Side-chain replacements in a nanobody against an Smr/MutS family protein

The target is an Smr/MutS family protein from a Rhodothermales bacterium, possibly a single domain of it.

Target sequence: MTRLSPDAPKSVTDDGRTVSIDVHGCSREEALRLIRQCVVLASARARDRVEVIHGIGGVIEQGLRSALSSGGLSGVTGSVTLSGRTVISLPLSGNPDRRRIGVSDLV

Starting nanobody, numbered sequentially along the chain: QVQLQESGGGLVQAGGSLRLSCAASGSTVSLLRVGWYRQAPGKQRELVAVIDGDLTGYADSVKGRFTISRDNAKNTVYLQMDSLRPEDTAVYYCNAQPLGPFGPEYWGQGTQVTVSS

Modelled complex:
């Protein structure tokens, strides 16, 4: 079964320092596309981290880890995987943009 | 206001061990996401370990060698670092993330870890 349709993430929250994106249930390819877009926007709005909720041990987690290790996500300074989610660190900034990132920003 | 104080850094030979402590005041550390970051000379600060409630996680470069833990009675988070390598040389920083939009994020002053070959 493929999830190649342009599915939105289940949720996006943005507290001005961390953008949290929930992509569990997406296909691996769609999740990675959404995550890449989220990292670009989070970096552009001077967020410190992106938190990806992807579920435990699945193809999304494996794909994200592969992308991080291969340098496929620009601007990432590190990452840590907790059960069911990955915290991606970005260069630290002291001047976050107040415009919050939401689902509609990730067409 | 949360204050964080790191300790436990020092000079150690490769293969050795150190335990870093991050003592918190001004909030209950078990209710915060607490992380350890490190910054090597000429590099950007990178996340190496996180504890969030009962969950822990590690950067791939330290998995199996570093262990993050929390002592609620002492309001302190630890980073046990075993099998240390010269590339682990860095200033290590404790970080606490309170809940809420645009709230302050807290950092300690850092503790130097130097691993000689």

All structures and binding outcomes described here are computed predictions, and none has been measured.

The starting nanobody is the template for the first variant, which combines Thr56Met and Gly57Arg in CDR2 with Glu105Phe in CDR3. Thr56 and Gly57 graze the target strand around Thr81 and Leu82, while Glu105 forms salt bridges with target Arg17 and Arg49, close to the like-charged Asp48. Upon these replacements, the complex is predicted to form far less readily, and the template stays. The variant has no reliable pose from which to read contacts. Lost charge pairing and crowding at position 57 are both plausible causes, but cannot be separated here.

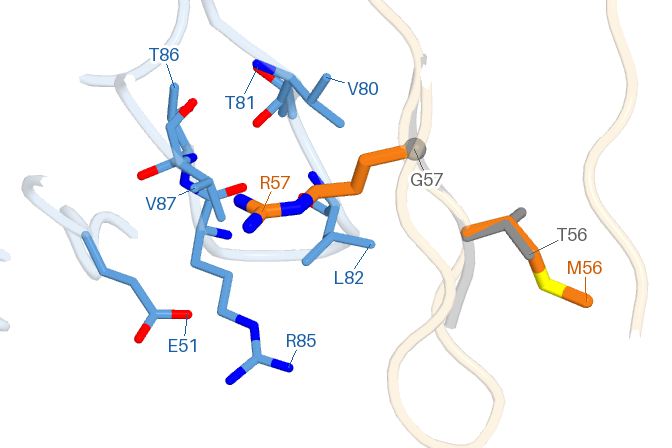
Gly57Arg and Thr56Met laid onto the template's pose near target Val80, Thr81 and Leu82, with old side chains in gray, new ones in orange and target residues in blue. Throughout, dashed lines are the polar contacts of just the one model drawn; a bond that most other predictions lack is treated as absent in the text.

Arg33His alters a CDR1 residue that pairs with target Glu51 and lies near target Arg85. In this variant, predicted recognition of the target is much poorer than in the template, so arginine is retained. His33 finds no steady partner, and binder Gln44 loses its packing against target Thr77. Histidine is shorter and mostly neutral, so it probably cannot sustain the salt bridge, whose value seems to outweigh any repulsion from Arg85.

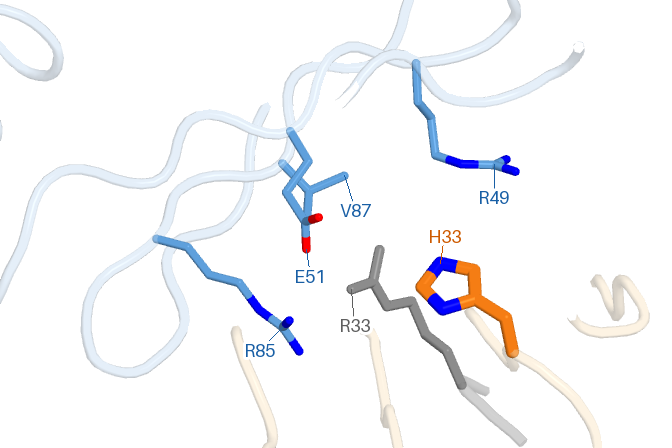
Arg33His with target Arg49, Glu51, Arg85 and Val87.

Asp52Glu lengthens a CDR2 side chain that forms a salt bridge with target Arg85. With this replacement, the template is predicted to be outperformed as a binder, and the variant takes its place. Glu52 makes the same salt bridge, so the contacts alone do not explain the gain. The extra methylene may let the carboxylate meet the arginine with less strain.

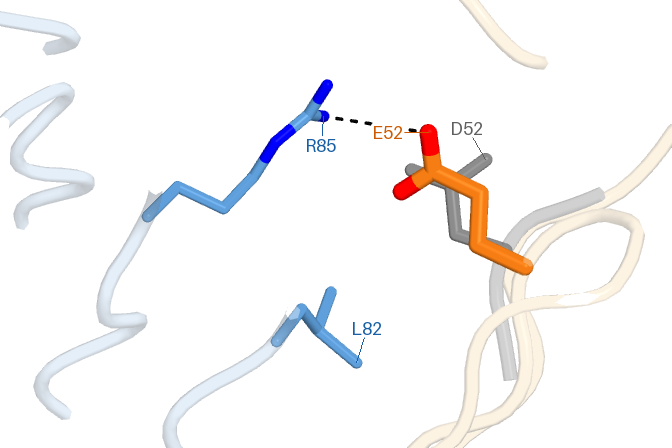
Asp52Glu with target Leu82 and Arg85.

Tyr58Phe and Ala59Asp change neighboring CDR2 residues, both in slight contact with target Ser79 and Val80. The bottom line for the pair is improved predicted binding, and both enter the template. Phe58 remains peripheral, while Asp59 accepts a hydrogen bond from the backbone of Ser79. Binder Leu47 also gains packing on target Ser89, and binder Leu55 on target Leu82. A carboxylate suits an exposed backbone amide on a strand, although the gain belongs to the two replacements together.

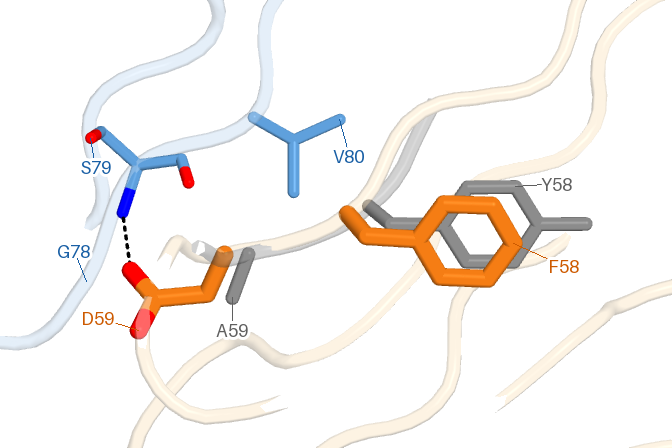
Tyr58Phe and Ala59Asp with target Gly78, Ser79 and Val80.

Asp59Glu extends the side chain that bonds to the target's Ser79 backbone. Upon this replacement, the modelled complex forms less readily, and Asp59 stays. Glu59 only brushes the strand and makes no hydrogen bond. Binder Leu47 loses target Ser89, and in CDR3, Pro101 and Phe102 lose contacts with target Thr13 and Asp15. Since the charge is unchanged, length is the likely problem: the extension that helps at position 52 seems to overshoot here.

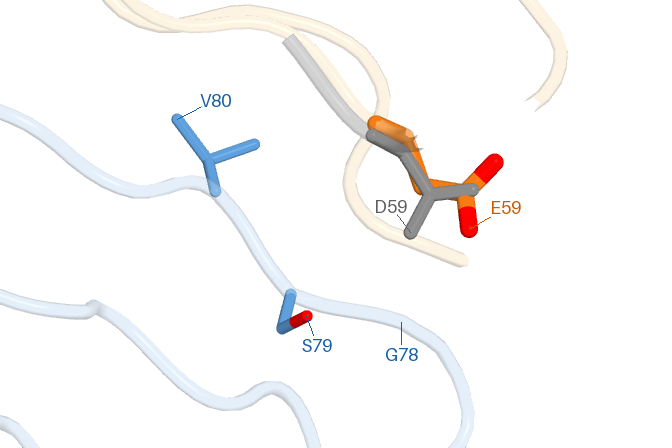
Asp59Glu with target Gly78, Ser79 and Val80.

The next variant carries Phe58Pro, Asp59Asn and Pro104Ala. Phe58 lightly touches the target strand, Asp59 bonds to its backbone, and Pro104 in CDR3 grazes target Arg17. Predicted recognition is far poorer than in the template, and none of the three is kept. Asn59 preserves the hydrogen bond, but Ala104 has no steady contact, Pro101 and Phe102 come away from target Thr13 and Asp15, and binder Glu52 approaches the like-charged target Glu51. Adding one proline and removing another may reshape both loops. Whatever the cause, the Ser79 bond alone does not protect the interface.

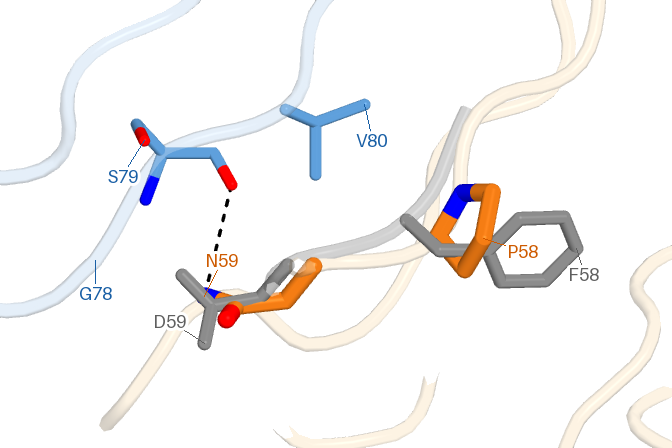
Phe58Pro and Asp59Asn with target Gly78, Ser79 and Val80.

Val50Ile, Gly53Asp and Leu55Asp all fall in CDR2. Val50 rests on target Val80 and Leu82, Gly53 has no steady contact, and Leu55 lies against target Leu82 and Ser83. With all three in place, the variant is expected to outperform the template and becomes the new one. Ile50 additionally reaches target Val87, Asp55 keeps its packing and adds a hydrogen bond to the Ser83 backbone, and Asp53 remains without a partner. Framework Leu47 gains a backbone-to-backbone hydrogen bond with target Thr77 and packs along Gly78 and Ser79. Fuller coverage of the hydrophobic patch and a polar anchor beside it probably seat the binder more closely, though the individual shares are unknown.

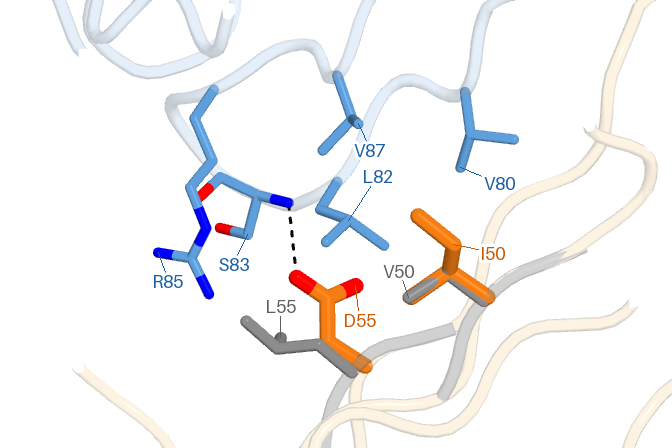
Val50Ile and Leu55Asp with target Val80, Leu82, Ser83, Arg85 and Val87.

Phe58Tyr and Asp59Ala restore two starting residues and are joined by Glu105Tyr. In the template, Phe58 skims the target strand, Asp59 bonds to target Ser79, and Glu105 pairs with target Arg17 and Arg49. The net result is much poorer predicted binding, so the template stands. Tyr105 packs against Arg17, Asp48 and Arg49 and hydrogen bonds to Thr18 and Arg49, but the salt bridges are gone. So are the Ser79 bond and the contacts of binder Leu47 with target Thr77, Gly78 and Ser89. The tyrosine's new contacts apparently cannot offset these combined losses.

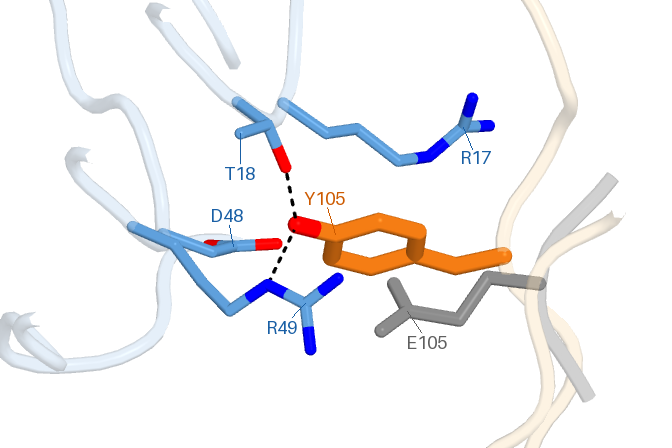
Glu105Tyr with target Arg17, Thr18, Asp48 and Arg49.

Gly103Lys adds a charged side chain to a CDR3 residue whose backbone hydrogen bonds to target Arg17. Upon this replacement, the complex is predicted to form about as readily, and the template keeps glycine. Lys103 retains only a glancing contact with Arg17. The hydrogen bond therefore appears dispensable, and the lysine probably finds room in solvent.

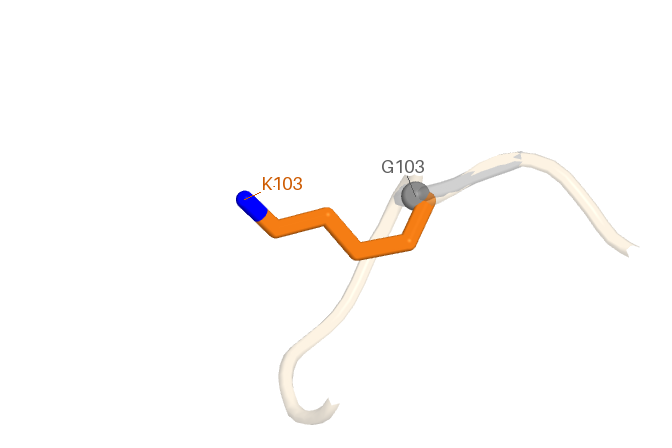
Gly103Lys, with no target residue close enough to be drawn.

Ile50Val shortens the residue covering target Val80, Leu82 and Val87, and Glu105Lys reverses the charge facing target Arg17 and Arg49. In this variant, modelled recognition is far poorer than in the template, and both are dropped. Val50 no longer reaches Val87. Lys105 gains a salt bridge with target Asp48 but sits close to the positive Arg49, and binder Phe102 and Gly103 lose their backbone bonds to target Asp15 and Arg17. Charge reversal beside the arginines is a likely contributor, although the reduced packing may also count.

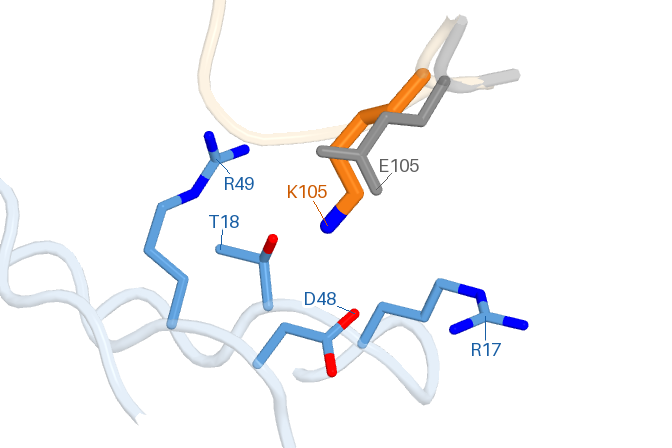
Glu105Lys with target Arg17, Thr18, Asp48 and Arg49.

Thr56Tyr puts a ring at a CDR2 position that is only marginally in contact with target Thr81 and Leu82. The variant is predicted to roughly match the template, which is left unchanged. Tyr56 is just as peripheral, and binder Lys63 no longer sits near target Arg65, with no evident benefit. Position 56 seems to have room for bulk, making Thr56Met a less likely cause of the first variant's result.

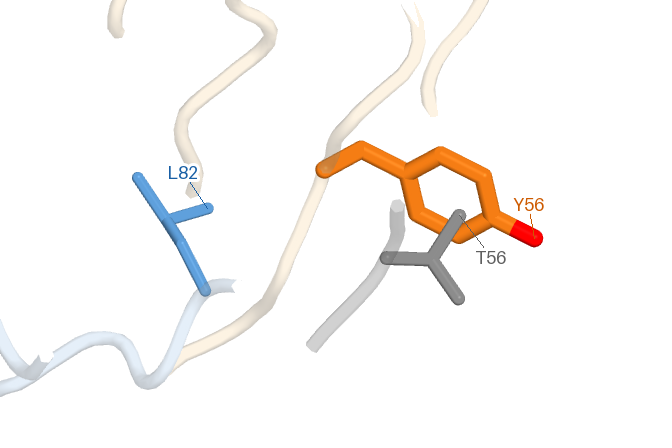
Thr56Tyr with target Leu82.

Gly103Arg returns to the CDR3 glycine that bonds through its backbone to target Arg17. The bottom line is essentially unaffected predicted binding, and glycine again stays. Arg103 keeps the hydrogen bond, while neighboring Phe102 loses its contacts with target Asp15. Together with the lysine variant, this suggests that the position tolerates long basic side chains without profiting from them.

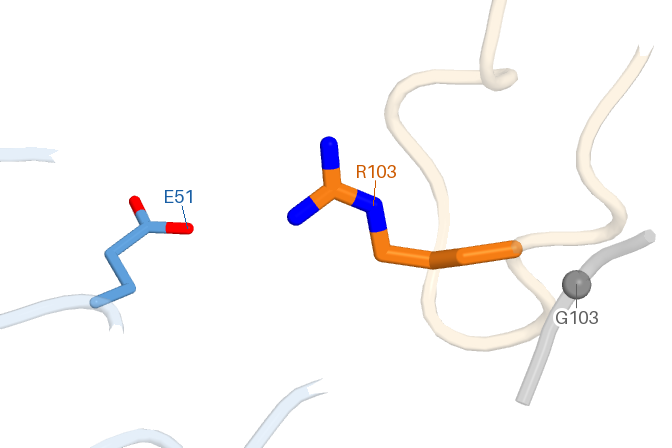
Gly103Arg with target Glu51.

Gly57Leu is paired with Phe102Asp. Gly57 lies lightly against target Val80, Thr81 and Leu82, while Phe102 packs on target Asp15 and Arg100 and makes a backbone hydrogen bond to Asp15. Upon these replacements, the complex is expected to form far less readily, and neither is adopted. No dependable pose emerges. Leucine may crowd the strand, and aspartate would trade aromatic packing for a negative charge near Asp15, so either could be responsible.

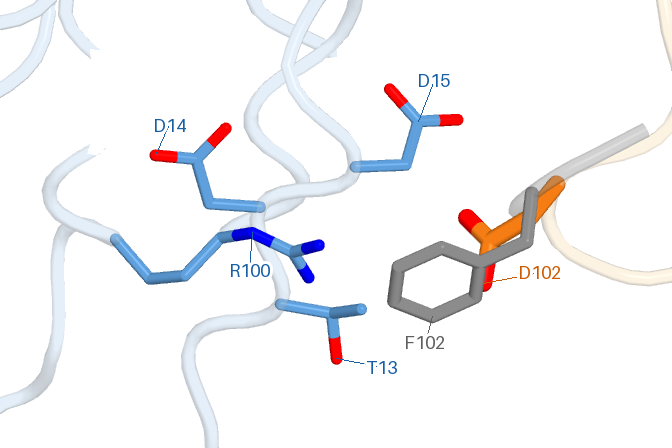
Phe102Asp laid onto the template's pose near target Thr13, Asp14, Asp15 and Arg100.

Gly57Ser, made alone, adds a small side chain where the binder passes target Val80, Thr81 and Leu82. In this variant, predicted recognition is much poorer than in the template, and Gly57 is retained. Ser57 packs on Val80 and hydrogen bonds to the Thr81 backbone, so the contacts do not account for the loss. Glycine may permit a backbone conformation or a close approach that side chains disturb, which would also fit the arginine and leucine variants.

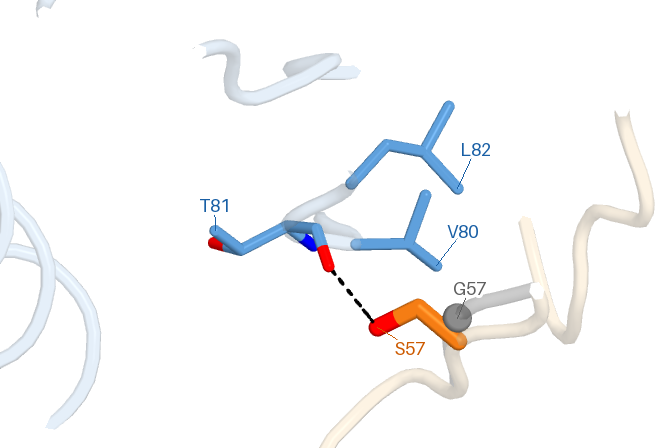
Gly57Ser with target Val80, Thr81 and Leu82.

Asp55Pro and Asp59Tyr replace the CDR2 residues that bond to the backbones of target Ser83 and Ser79, respectively. If both are made, the template is predicted to be the better binder by a wide margin, so it remains. Pro55 has no steady contact, and Tyr59 only skims the strand. Binder Leu47 loses target Thr77 and Gly78, and binder Glu52 comes near target Glu51. Removing both anchors probably lets CDR2 shift, and proline may distort the loop as well.

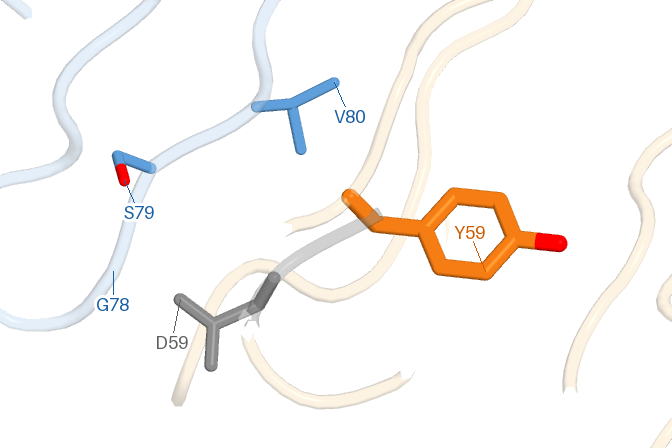
Asp59Tyr with target Gly78, Ser79 and Val80.

Ile50Ser puts a small polar residue in place of the one packed against target Val80, Leu82 and Val87. The result is poorer predicted binding, and Ile50 stays. Ser50 scarcely reaches the patch. Binder Leu47 gains a backbone hydrogen bond to target Ser89 but loses its contacts with Thr77, Gly78 and Ser79. Hydrophobic bulk at position 50 thus appears to matter both locally and for seating the adjacent framework.

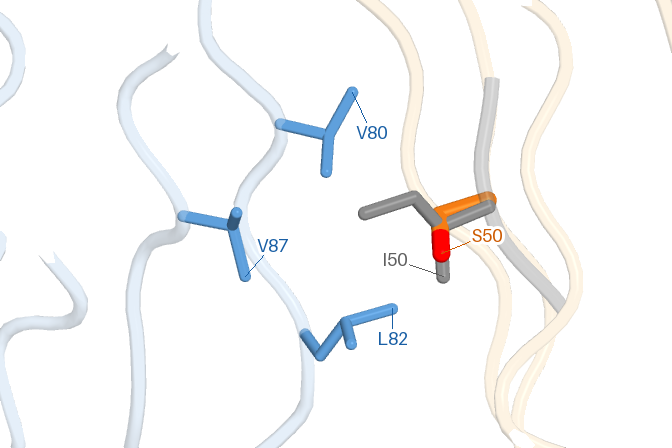
Ile50Ser with target Val80, Leu82 and Val87.

The best design overall is the last template, carrying Val50Ile, Asp52Glu, Gly53Asp, Leu55Asp, Tyr58Phe and Ala59Asp. It is predicted to bind far better than the starting nanobody, and its interface is modelled with confidence.

Final sequence: QVQLQESGGGLVQAGGSLRLSCAASGSTVSLLRVGWYRQAPGKQRELVAIIEDDDTGFDDSVKGRFTISRDNAKNTVYLQMDSLRPEDTAVYYCNAQPLGPFGPEYWGQGTQVTVSS

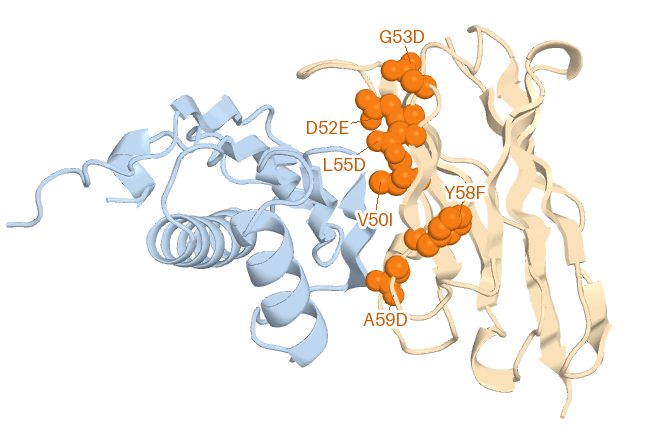
The whole final complex, with the target in pale blue, the binder in pale orange and the side chains that differ from the start as orange spheres.

For this target, the predictions favor a binder that covers Val80, Leu82 and Val87 with a substantial hydrophobic side chain, isoleucine at position 50. They favor short acceptors for the nearby target backbone, with Asp59 at Ser79 and Asp55 at Ser83, and glycine at position 57. They also favor complementary charges: binder Arg33 against target Glu51, Glu52 against Arg85, and Glu105 against Arg17 and Arg49. The evidence for positions 55 and 105 comes only from combined replacements. In the model, framework Gln44, Arg45, Leu47 and Trp107 complete the interface around target Thr77, Pro91 and Leu92, though none is varied here, and Pro101 and Phe102 meet target Thr13 and Asp15.

The predictions argue against histidine at binder position 33, a small polar residue at 50, a side chain at 57 and a longer acid at 59. Less directly, they discourage removing the negative charge at 105 or introducing proline at 55 or 58. Positions 56 and 103 accept the larger residues tried alone but offer no predicted gain. An added hydrogen bond, as with Ser57 or Tyr105, is not in itself a sign of better predicted binding.